Client: The target is a DUF3870 domain-containing protein from Bacillota: MIDNIADEIIVTGYAKLPSNITARKLYEVIAVALLVKTQTGEIIEADCTLSTNLAKKFTNDMLKGKCLSDIDDIEYTIDTAYFGSAKKAIKTAVQNCKKRFDSLMDDED

The starting antibody Fv, numbered sequentially along each chain, is: VH: QVQLVQSGAEVKKPGSSVKVSCKASGGTLRNYYISWVRQAPGQGLEYLGWIEARYNTEKYNEKFKGRVTITADKSTSTAYMELSSLRSEDTAVYYCARHKSTSSSSPPDSDYWGQGTMVTVSS VL: DVVMTQSPLSLPVTLGQPASISCRSSQSLLTSDGDNNLYWFQQRPGQSPRRLIYKGSNRDSGVPDRFSGSGSGTDFTLKISRVEAEDVGVYYCMQSIRGLGTFGQGTKLEIK

Modelled complex:
Amino acid sequence: MIDNIADEIIVTGYAKLPSNITARKLYEVIAVALLVKTQTGEIIEADCTLSTNLAKKFTNDMLKGKCLSDIDDIEYTIDTAYFGSAKKAIKTAVQNCKKRFDSLMDDED
Amino acid sequence: QVQLVQSGAEVKKPGSSVKVSCKASGGTLRNYYISWVRQAPGQGLEYLGWIEARYNTEKYNEKFKGRVTITADKSTSTAYMELSSLRSEDTAVYYCARHKSTSSSSPPDSDYWGQGTMVTVSS
Amino acid sequence: DVVMTQSPLSLPVTLGQPASISCRSSQSLLTSDGDNNLYWFQQRPGQSPRRLIYKGSNRDSGVPDRFSGSGSGTDFTLKISRVEAEDVGVYYCMQSIRGLGTFGQGTKLEIK
Repeated sequence: MIDNIADEIIVTGYAKLPSNITARKLYEVIAVALLVKTQTGEIIEADCTLSTNLAKKFTNDMLKGKCLSDIDDIEYTIDTAYFGSAKKAIKTAVQNCKKRFDSLMDDED
Repeated sequence: QVQLVQSGAEVKKPGSSVKVSCKASGGTLRNYYISWVRQAPGQGLEYLGWIEARYNTEKYNEKFKGRVTITADKSTSTAYMELSSLRSEDTAVYYCARHKSTSSSSPPDSDYWGQGTMVTVSS
Repeated sequence: DVVMTQSPLSLPVTLGQPASISCRSSQSLLTSDGDNNLYWFQQRPGQSPRRLIYKGSNRDSGVPDRFSGSGSGTDFTLKISRVEAEDVGVYYCMQSIRGLGTFGQGTKLEIK
């Protein structure tokens, strides 16, 4: 990082999908990728590894413009807008994005 | 032990501003949120907003948006709340509190509050 | 806006007897993780507020076990199994489902 972190970065977070989400279990893990401003944690763009373009687009629409500092608002948005079996996995993946972002931005003193 | 020590009482005229400080001693603001809550005499508690000190990102109660500014100085472990365009109904004790945002998987840290700062707005 | 309504607003209690304070939210505070974004605070006379209960039912560190929180969704209760003289003060519920707190009106607990 020190001299090489960009003004905007991608952070990723992973979470397990429910075991019964698909008959063939093509995916057991969801990834959420967030493009964030390094200075503030504002989400510029979001994507995920769910199988439909609609789910990917909706994930972006839910999260774009939100701030990782306001994680409670992000979780509320997911709880009230996404009514699929992956809801909890999306929430966990975003929480893991926040954890990774905090780790990268950690000040040493 | 962490202690939050706030600046002293203030008497202000309507239309002016007040800036209340909240200094953490025996601890840090890093990795924490600082919230500001007020209480008018004989009334309940009212949330003003918070700041995450690490990123200097803040959120405000819409009732006060445009009049309240919350800042933090990590080097002095001090948070500030400034309220502008004061009115008589802004007379209250103003509290700061240090906390973490808890996820469902983690218990929160201990809840620490400042002693309160009385701000009196009178003509 | 989430409206928090407490009852009663004034609660005289005999020492050693139980006390119960109700809090109702205009919206459900239950998350998909099974937690409720509901908190209870105590403010003793002349003191700053102190958190007693977080996430609906979890006692904060150092809070006596005579305090318990219960309920889910829109209806919540703070119970004190045996009221002691030090319990005098005002009790507030607070929601934080969208990251900013909204307090109830407060319940003033007094010894008869």

Consultant: None of these binders has been made or tested, so all structures and binding effects are predictions.

Client: Is binding lower or higher after light-chain D33N and G99N?

Consultant: Much lower, by prediction. Light-chain D33 forms a salt bridge with target K91, while light-chain G99 only grazes target D70 and D72. Losing the bridge may matter, but the mutant cannot be placed reliably, so the cause is uncertain.

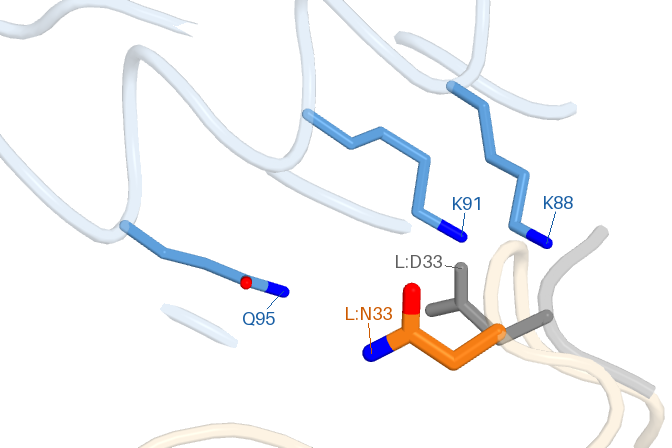
Light-chain D33N, overlaid on the earlier pose near target K88, K91 and Q95, with the old side chain gray, the new orange and target residues blue. Here and below, any dashes link polar atoms that lie close in one sampled model; the description keeps to bonds found in a majority of the models.

Client: Does the heavy-chain T57L mutant bind less well than the best design so far?

Consultant: Yes, it is predicted to bind less well. The threonine rests against target T40 and C67 and hydrogen-bonds to target S69. Leucine lacks that hydroxyl, a plausible cost, though its own contacts are uncertain.

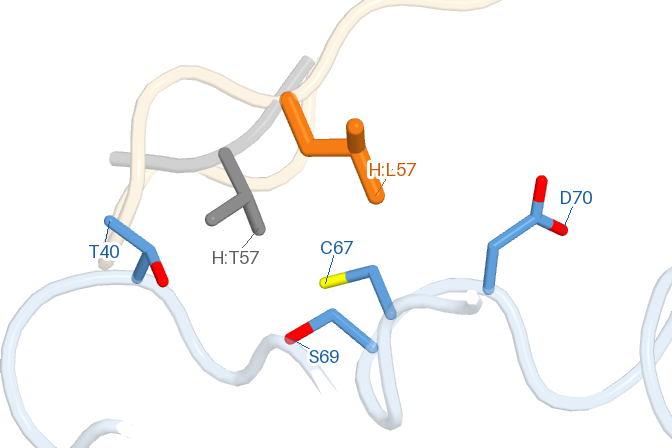
Heavy-chain T57L beside target T40, C67, S69 and D70.

Client: How would binding shift with heavy-chain R30S and E52Y?

Consultant: It is expected to stay about the same. Serine gives up arginine's hydrogen bond to the backbone of target D107. Tyrosine trades glutamate's salt bridge with target K98 for hydrogen bonds to K98 and D102, and removes a negative charge near the latter. Gains and losses may cancel.

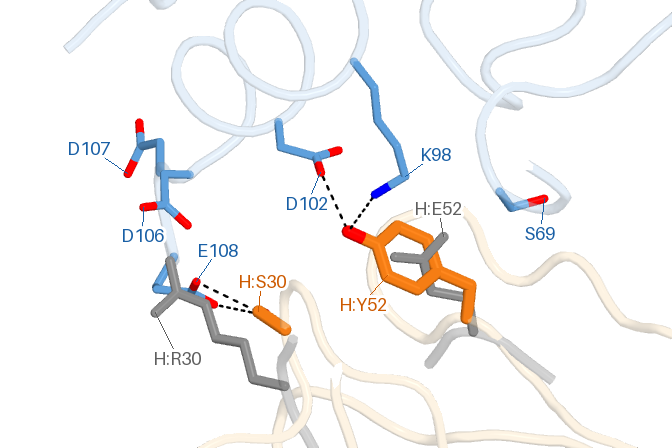
Heavy-chain R30S and E52Y with target S69, K98, D102 and D107.

Client: Can you tell me how binding shifts, if at all, with heavy-chain E52H and light-chain G99S?

Consultant: Predicted binding hardly shifts. Histidine loses glutamate's bonds to target S69 and K98, while the new serine hydrogen-bonds to target D70, perhaps compensating. The starting design stays.

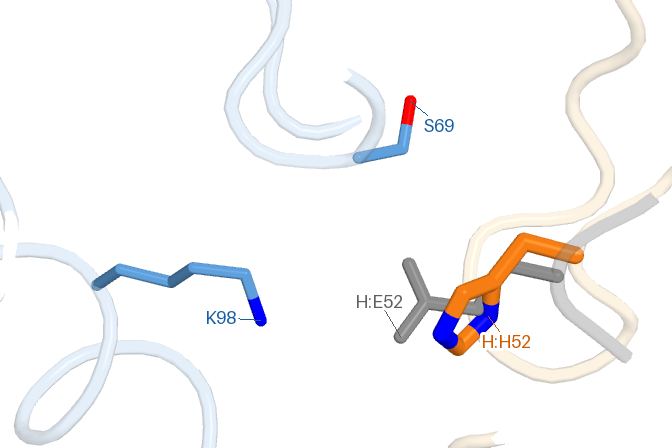
Heavy-chain E52H near target S69 and K98.

Client: True or false: with heavy-chain R30K and light-chain T31N, binding falls below the best design so far.

Consultant: False; predicted binding improves, and both mutations carry forward. Where arginine bonds to the backbone of target D107, lysine makes a salt bridge with that residue and leans on target E108. Light-chain position 31 only brushes target D79 and K91 either way. The contacts point to lysine suiting this acidic stretch, but neither mutation appears alone.

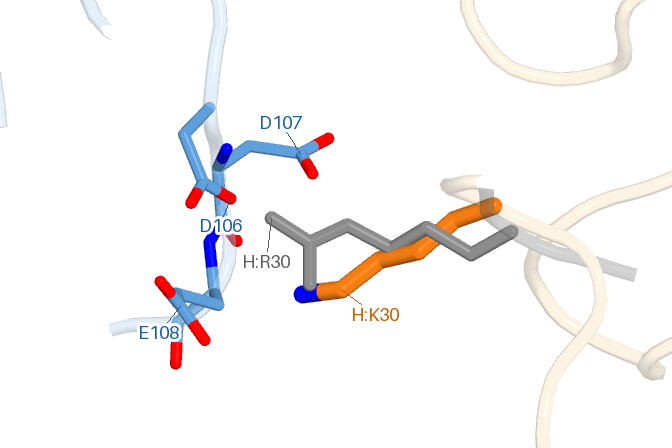
Heavy-chain R30K beside target D106, D107 and E108.

Client: Is binding lower or higher after heavy-chain E52D and light-chain D33E?

Consultant: Lower, the predictions say. The shorter heavy-chain D52 keeps its bond to target S69 but loses the salt bridge to K98. The longer light-chain E33 lies against target K88 and K91 without the former K91 bridge. Preserving charge is apparently not enough when reach changes.

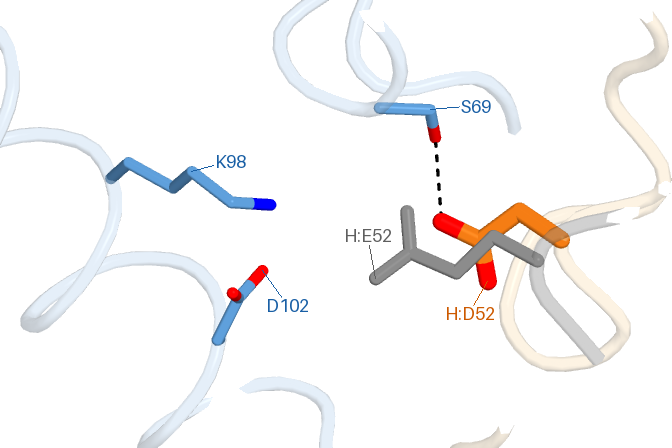
Heavy-chain E52D near target S69, K98 and D102.

Client: Does the mutant with heavy-chain K30S and E52Y bind less well than the best design so far?

Consultant: Yes, its computed binding is weaker. Tyrosine hydrogen-bonds to target D102, but the salt bridges to target D107 and K98 are gone. The same pair of side chains is neutral in the starting design, which suggests that lysine is more costly to give up than arginine.

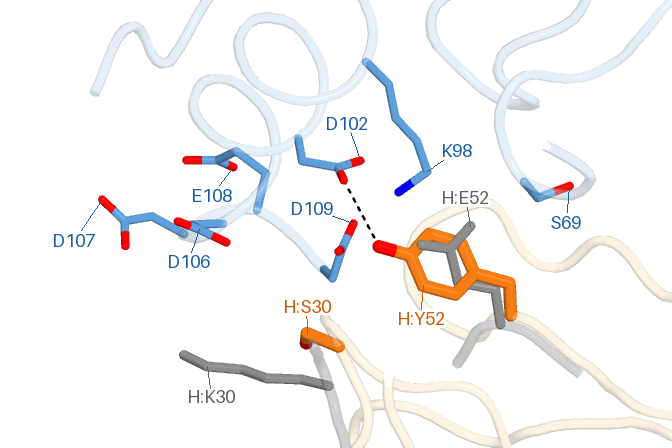
Heavy-chain K30S and E52Y with target S69, K98, D102, D107 and E108.

Client: How would binding shift with heavy-chain R54E and light-chain N31H?

Consultant: It is expected to weaken sharply. Heavy-chain R54 lies against target D102 and D106, where glutamate would probably be repelled. Light-chain N31 has little contact to lose, but no dependable arrangement emerges for the mutant, so the histidine may contribute too.

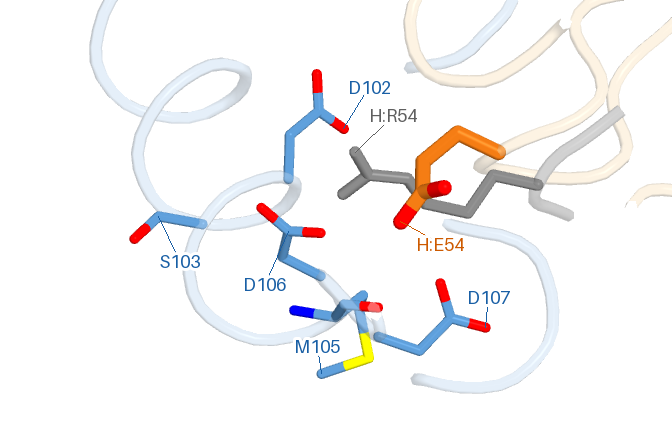
Heavy-chain R54E, overlaid on the earlier pose near target D102, M105 and D106.

Client: What shift, if any, comes with heavy-chain Y33E and S104H?

Consultant: A large downward one in predicted binding. Heavy-chain Y33 hydrogen-bonds to the backbone of target S69, and heavy-chain S104, in CDR-H3, bonds to target E75 and Q95. Losing the ring or crowding the serine's site could each hurt, but the mutant's placement is too uncertain to tell.

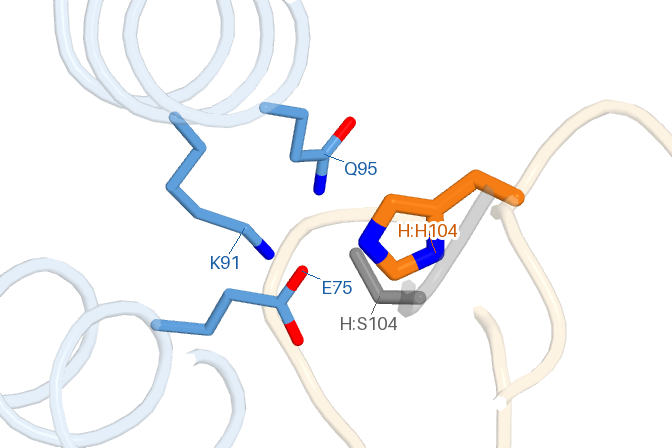
Heavy-chain S104H, overlaid on the earlier pose near target E75, K91 and Q95.

Client: True or false: with heavy-chain E52L and R54H, binding falls below the best design so far.

Consultant: True, it is modelled to bind less well. Leucine still touches target S69 but cannot make glutamate's bonds to S69 and K98. Histidine engages target M105 in place of D102 and D106. The lost polar contacts may outweigh that gain.

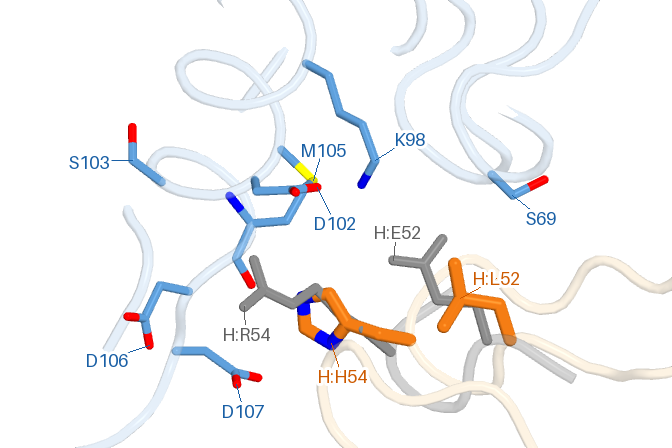
Heavy-chain E52L and R54H with target S69, K98, D102, M105 and D106.

Client: Is binding lower or higher after heavy-chain N31R and E52Y?

Consultant: Higher, by prediction, and both mutations are kept. In CDR-H1, asparagine scarcely reaches target D106, whereas arginine forms a salt bridge with it. Tyrosine stays against target S69 and hydrogen-bonds to K98, without putting a negative charge beside target D102. Earlier mutants containing E52Y bring no improvement, so the arginine or the combination may be responsible.

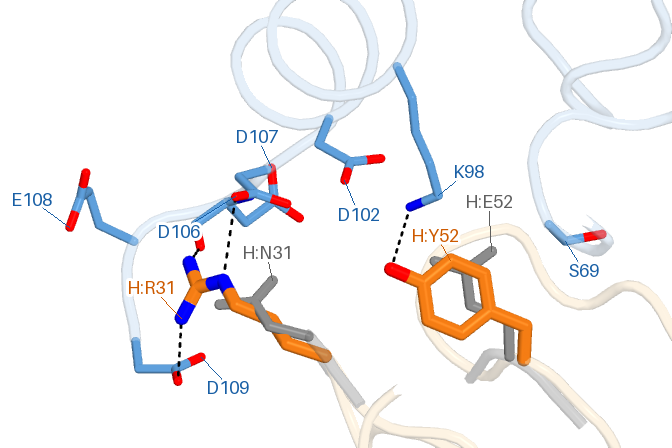
Heavy-chain N31R and E52Y with target S69, K98, D102 and D106.

Client: Does the light-chain S32W mutant bind less well than the best design so far?

Consultant: Yes, less well in the predictions. This CDR-L1 serine hydrogen-bonds to target D79 and K91. Tryptophan lies against target D79 and K87 but loses those bonds, so bulk seems a poor substitute for a well-placed hydroxyl.

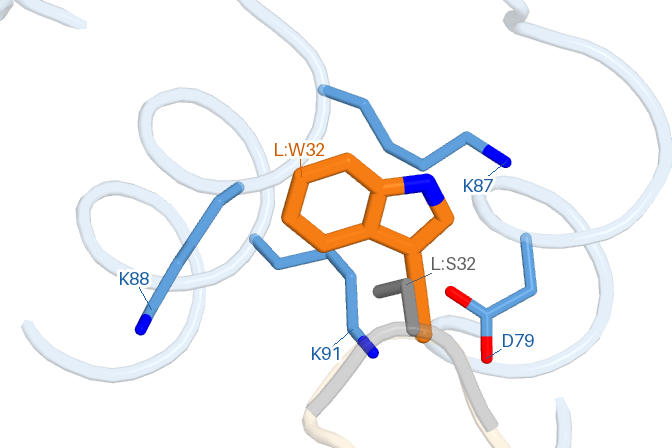
Light-chain S32W beside target D79, K87, K88 and K91.

Client: How would binding shift with heavy-chain Y55R and light-chain R98I?

Consultant: It is predicted to weaken greatly. Heavy-chain Y55 nestles among target T40, G41, L68, S69 and F101 and hydrogen-bonds to D102. Arginine keeps target F101 and reaches M105 and the T38 backbone, but abandons the rest. Light-chain position 98 touches target Y76 either way, so the lost ring is the likelier cause, though it is not isolated.

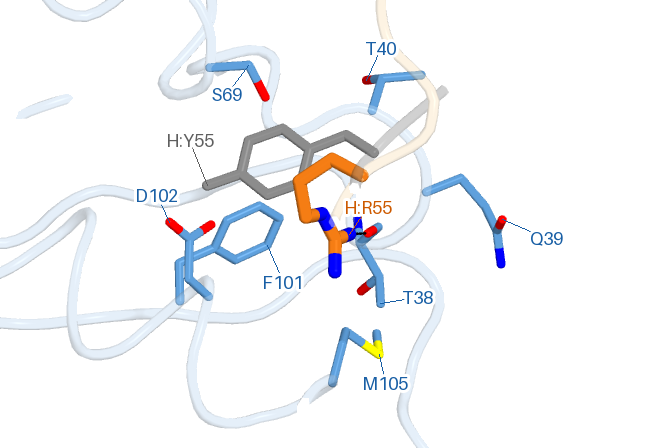
Heavy-chain Y55R among target T38, T40, S69, F101, D102 and M105.

Client: Can you tell me how binding shifts, if at all, with heavy-chain R54L?

Consultant: Computed binding shifts upward, and the mutation carries forward. Arginine makes salt bridges with target D102 and D106 but sits near the positive target K98. Leucine fits against target D102, M105 and D106, and heavy-chain Y52 now settles against target D102 too. Better packing and less repulsion apparently outweigh the bridges.

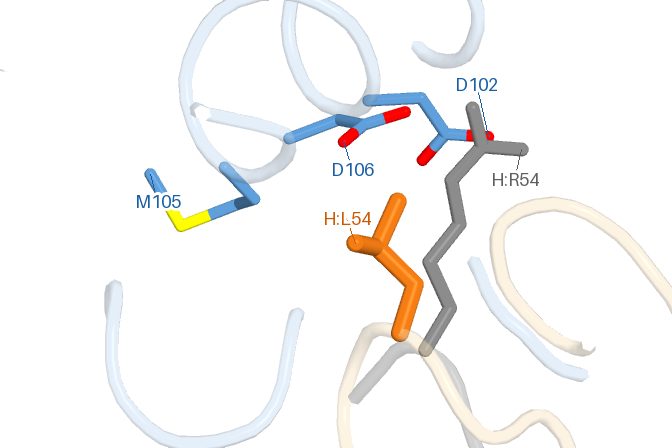
Heavy-chain R54L beside target D102, M105 and D106.

Client: True or false: with heavy-chain Y33F and Y52R, binding falls below the best design so far.

Consultant: True, and by a wide predicted margin. Phenylalanine loses the hydrogen bond to the backbone of target S69. Arginine picks up a bond to that backbone, but forfeits those to target K98 and D102 and brings positive charge near K98. Either mutation could be costly.

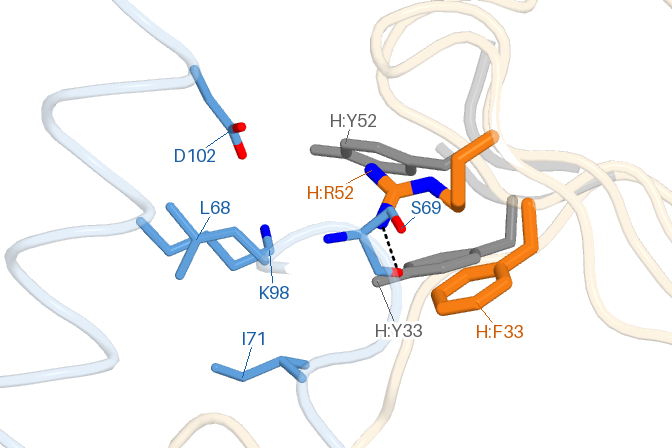
Heavy-chain Y33F and Y52R with target S69, K98 and D102.

Client: Is binding lower or higher after heavy-chain L54V and Y55F?

Consultant: Far lower, as modelled. The shorter valine keeps target M105 but no longer reaches D102 or D106. Phenylalanine retains most of the ring's contacts but loses target D102, hydrogen bond included. Their joint retreat from that residue may explain why conservative mutations cost so much.

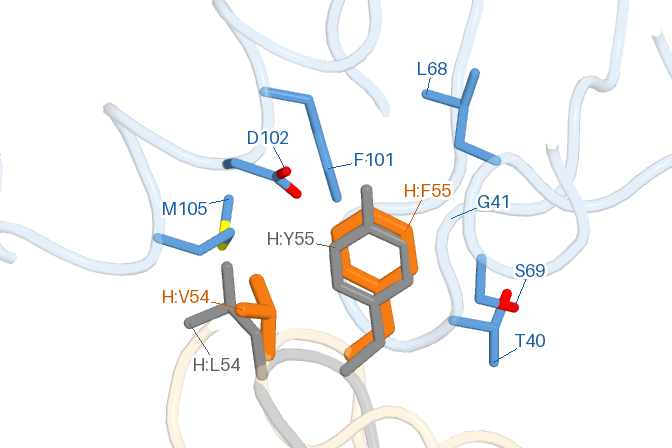
Heavy-chain L54V and Y55F with target T40, L68, F101, D102 and M105.

Client: Does the heavy-chain E58Q mutant bind less well than the best design so far?

Consultant: No, it is expected to bind about as well, and the mutation is not kept. Neither side chain at this CDR-H2 position makes lasting contact with the target, which probably explains the indifference.

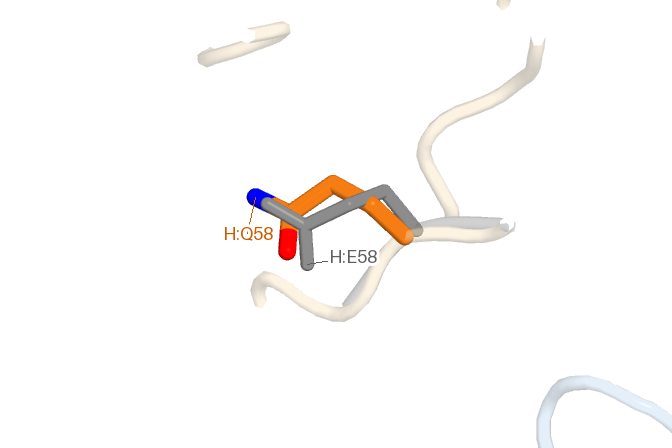
Heavy-chain E58Q, with no target residue close enough to draw.

Client: Which design is best overall?

Consultant: The one with heavy-chain R30K, N31R, E52Y and R54L plus light-chain T31N, predicted to bind far better than the start: VH: QVQLVQSGAEVKKPGSSVKVSCKASGGTLKRYYISWVRQAPGQGLEYLGWIYALYNTEKYNEKFKGRVTITADKSTSTAYMELSSLRSEDTAVYYCARHKSTSSSSPPDSDYWGQGTMVTVSS VL: DVVMTQSPLSLPVTLGQPASISCRSSQSLLNSDGDNNLYWFQQRPGQSPRRLIYKGSNRDSGVPDRFSGSGSGTDFTLKISRVEAEDVGVYYCMQSIRGLGTFGQGTKLEIK

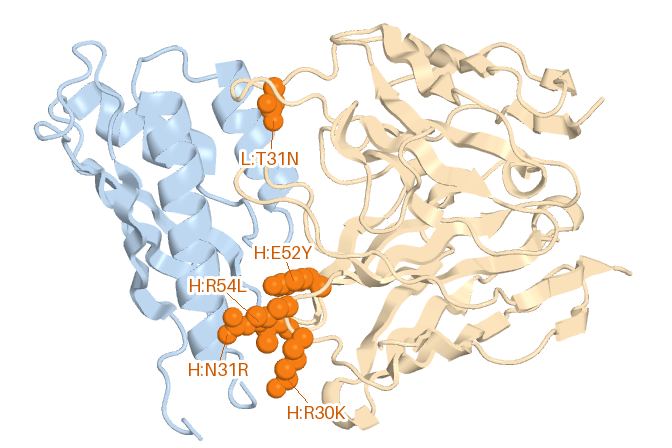
The whole final complex, with the target pale blue, the binder pale orange and side chains that differ from the start as orange spheres.

Client: What does this target want from a binder?

Consultant: The predictions favor positive side chains at heavy-chain 30 and 31, facing the target's acidic stretch from D106 to D109. In CDR-H2, they favor tyrosines at heavy-chain 52 and 55, combining ring contacts with hydrogen bonds around target S69, K98 and D102, and leucine at heavy-chain 54 against target D102, M105 and D106. They also favor keeping the hydroxyls of heavy-chain Y33 and T57 by target S69, the small polar light-chain S32 by target D79, and light-chain D33 paired with target K91.

They disfavor bulky replacements at heavy-chain 57 and light-chain 32. Less certainly, because these mutations come in pairs, they argue against glutamate or valine at heavy-chain 54, arginine at heavy-chain 52 or 55, and stripping the hydroxyl from heavy-chain Y33 or Y55.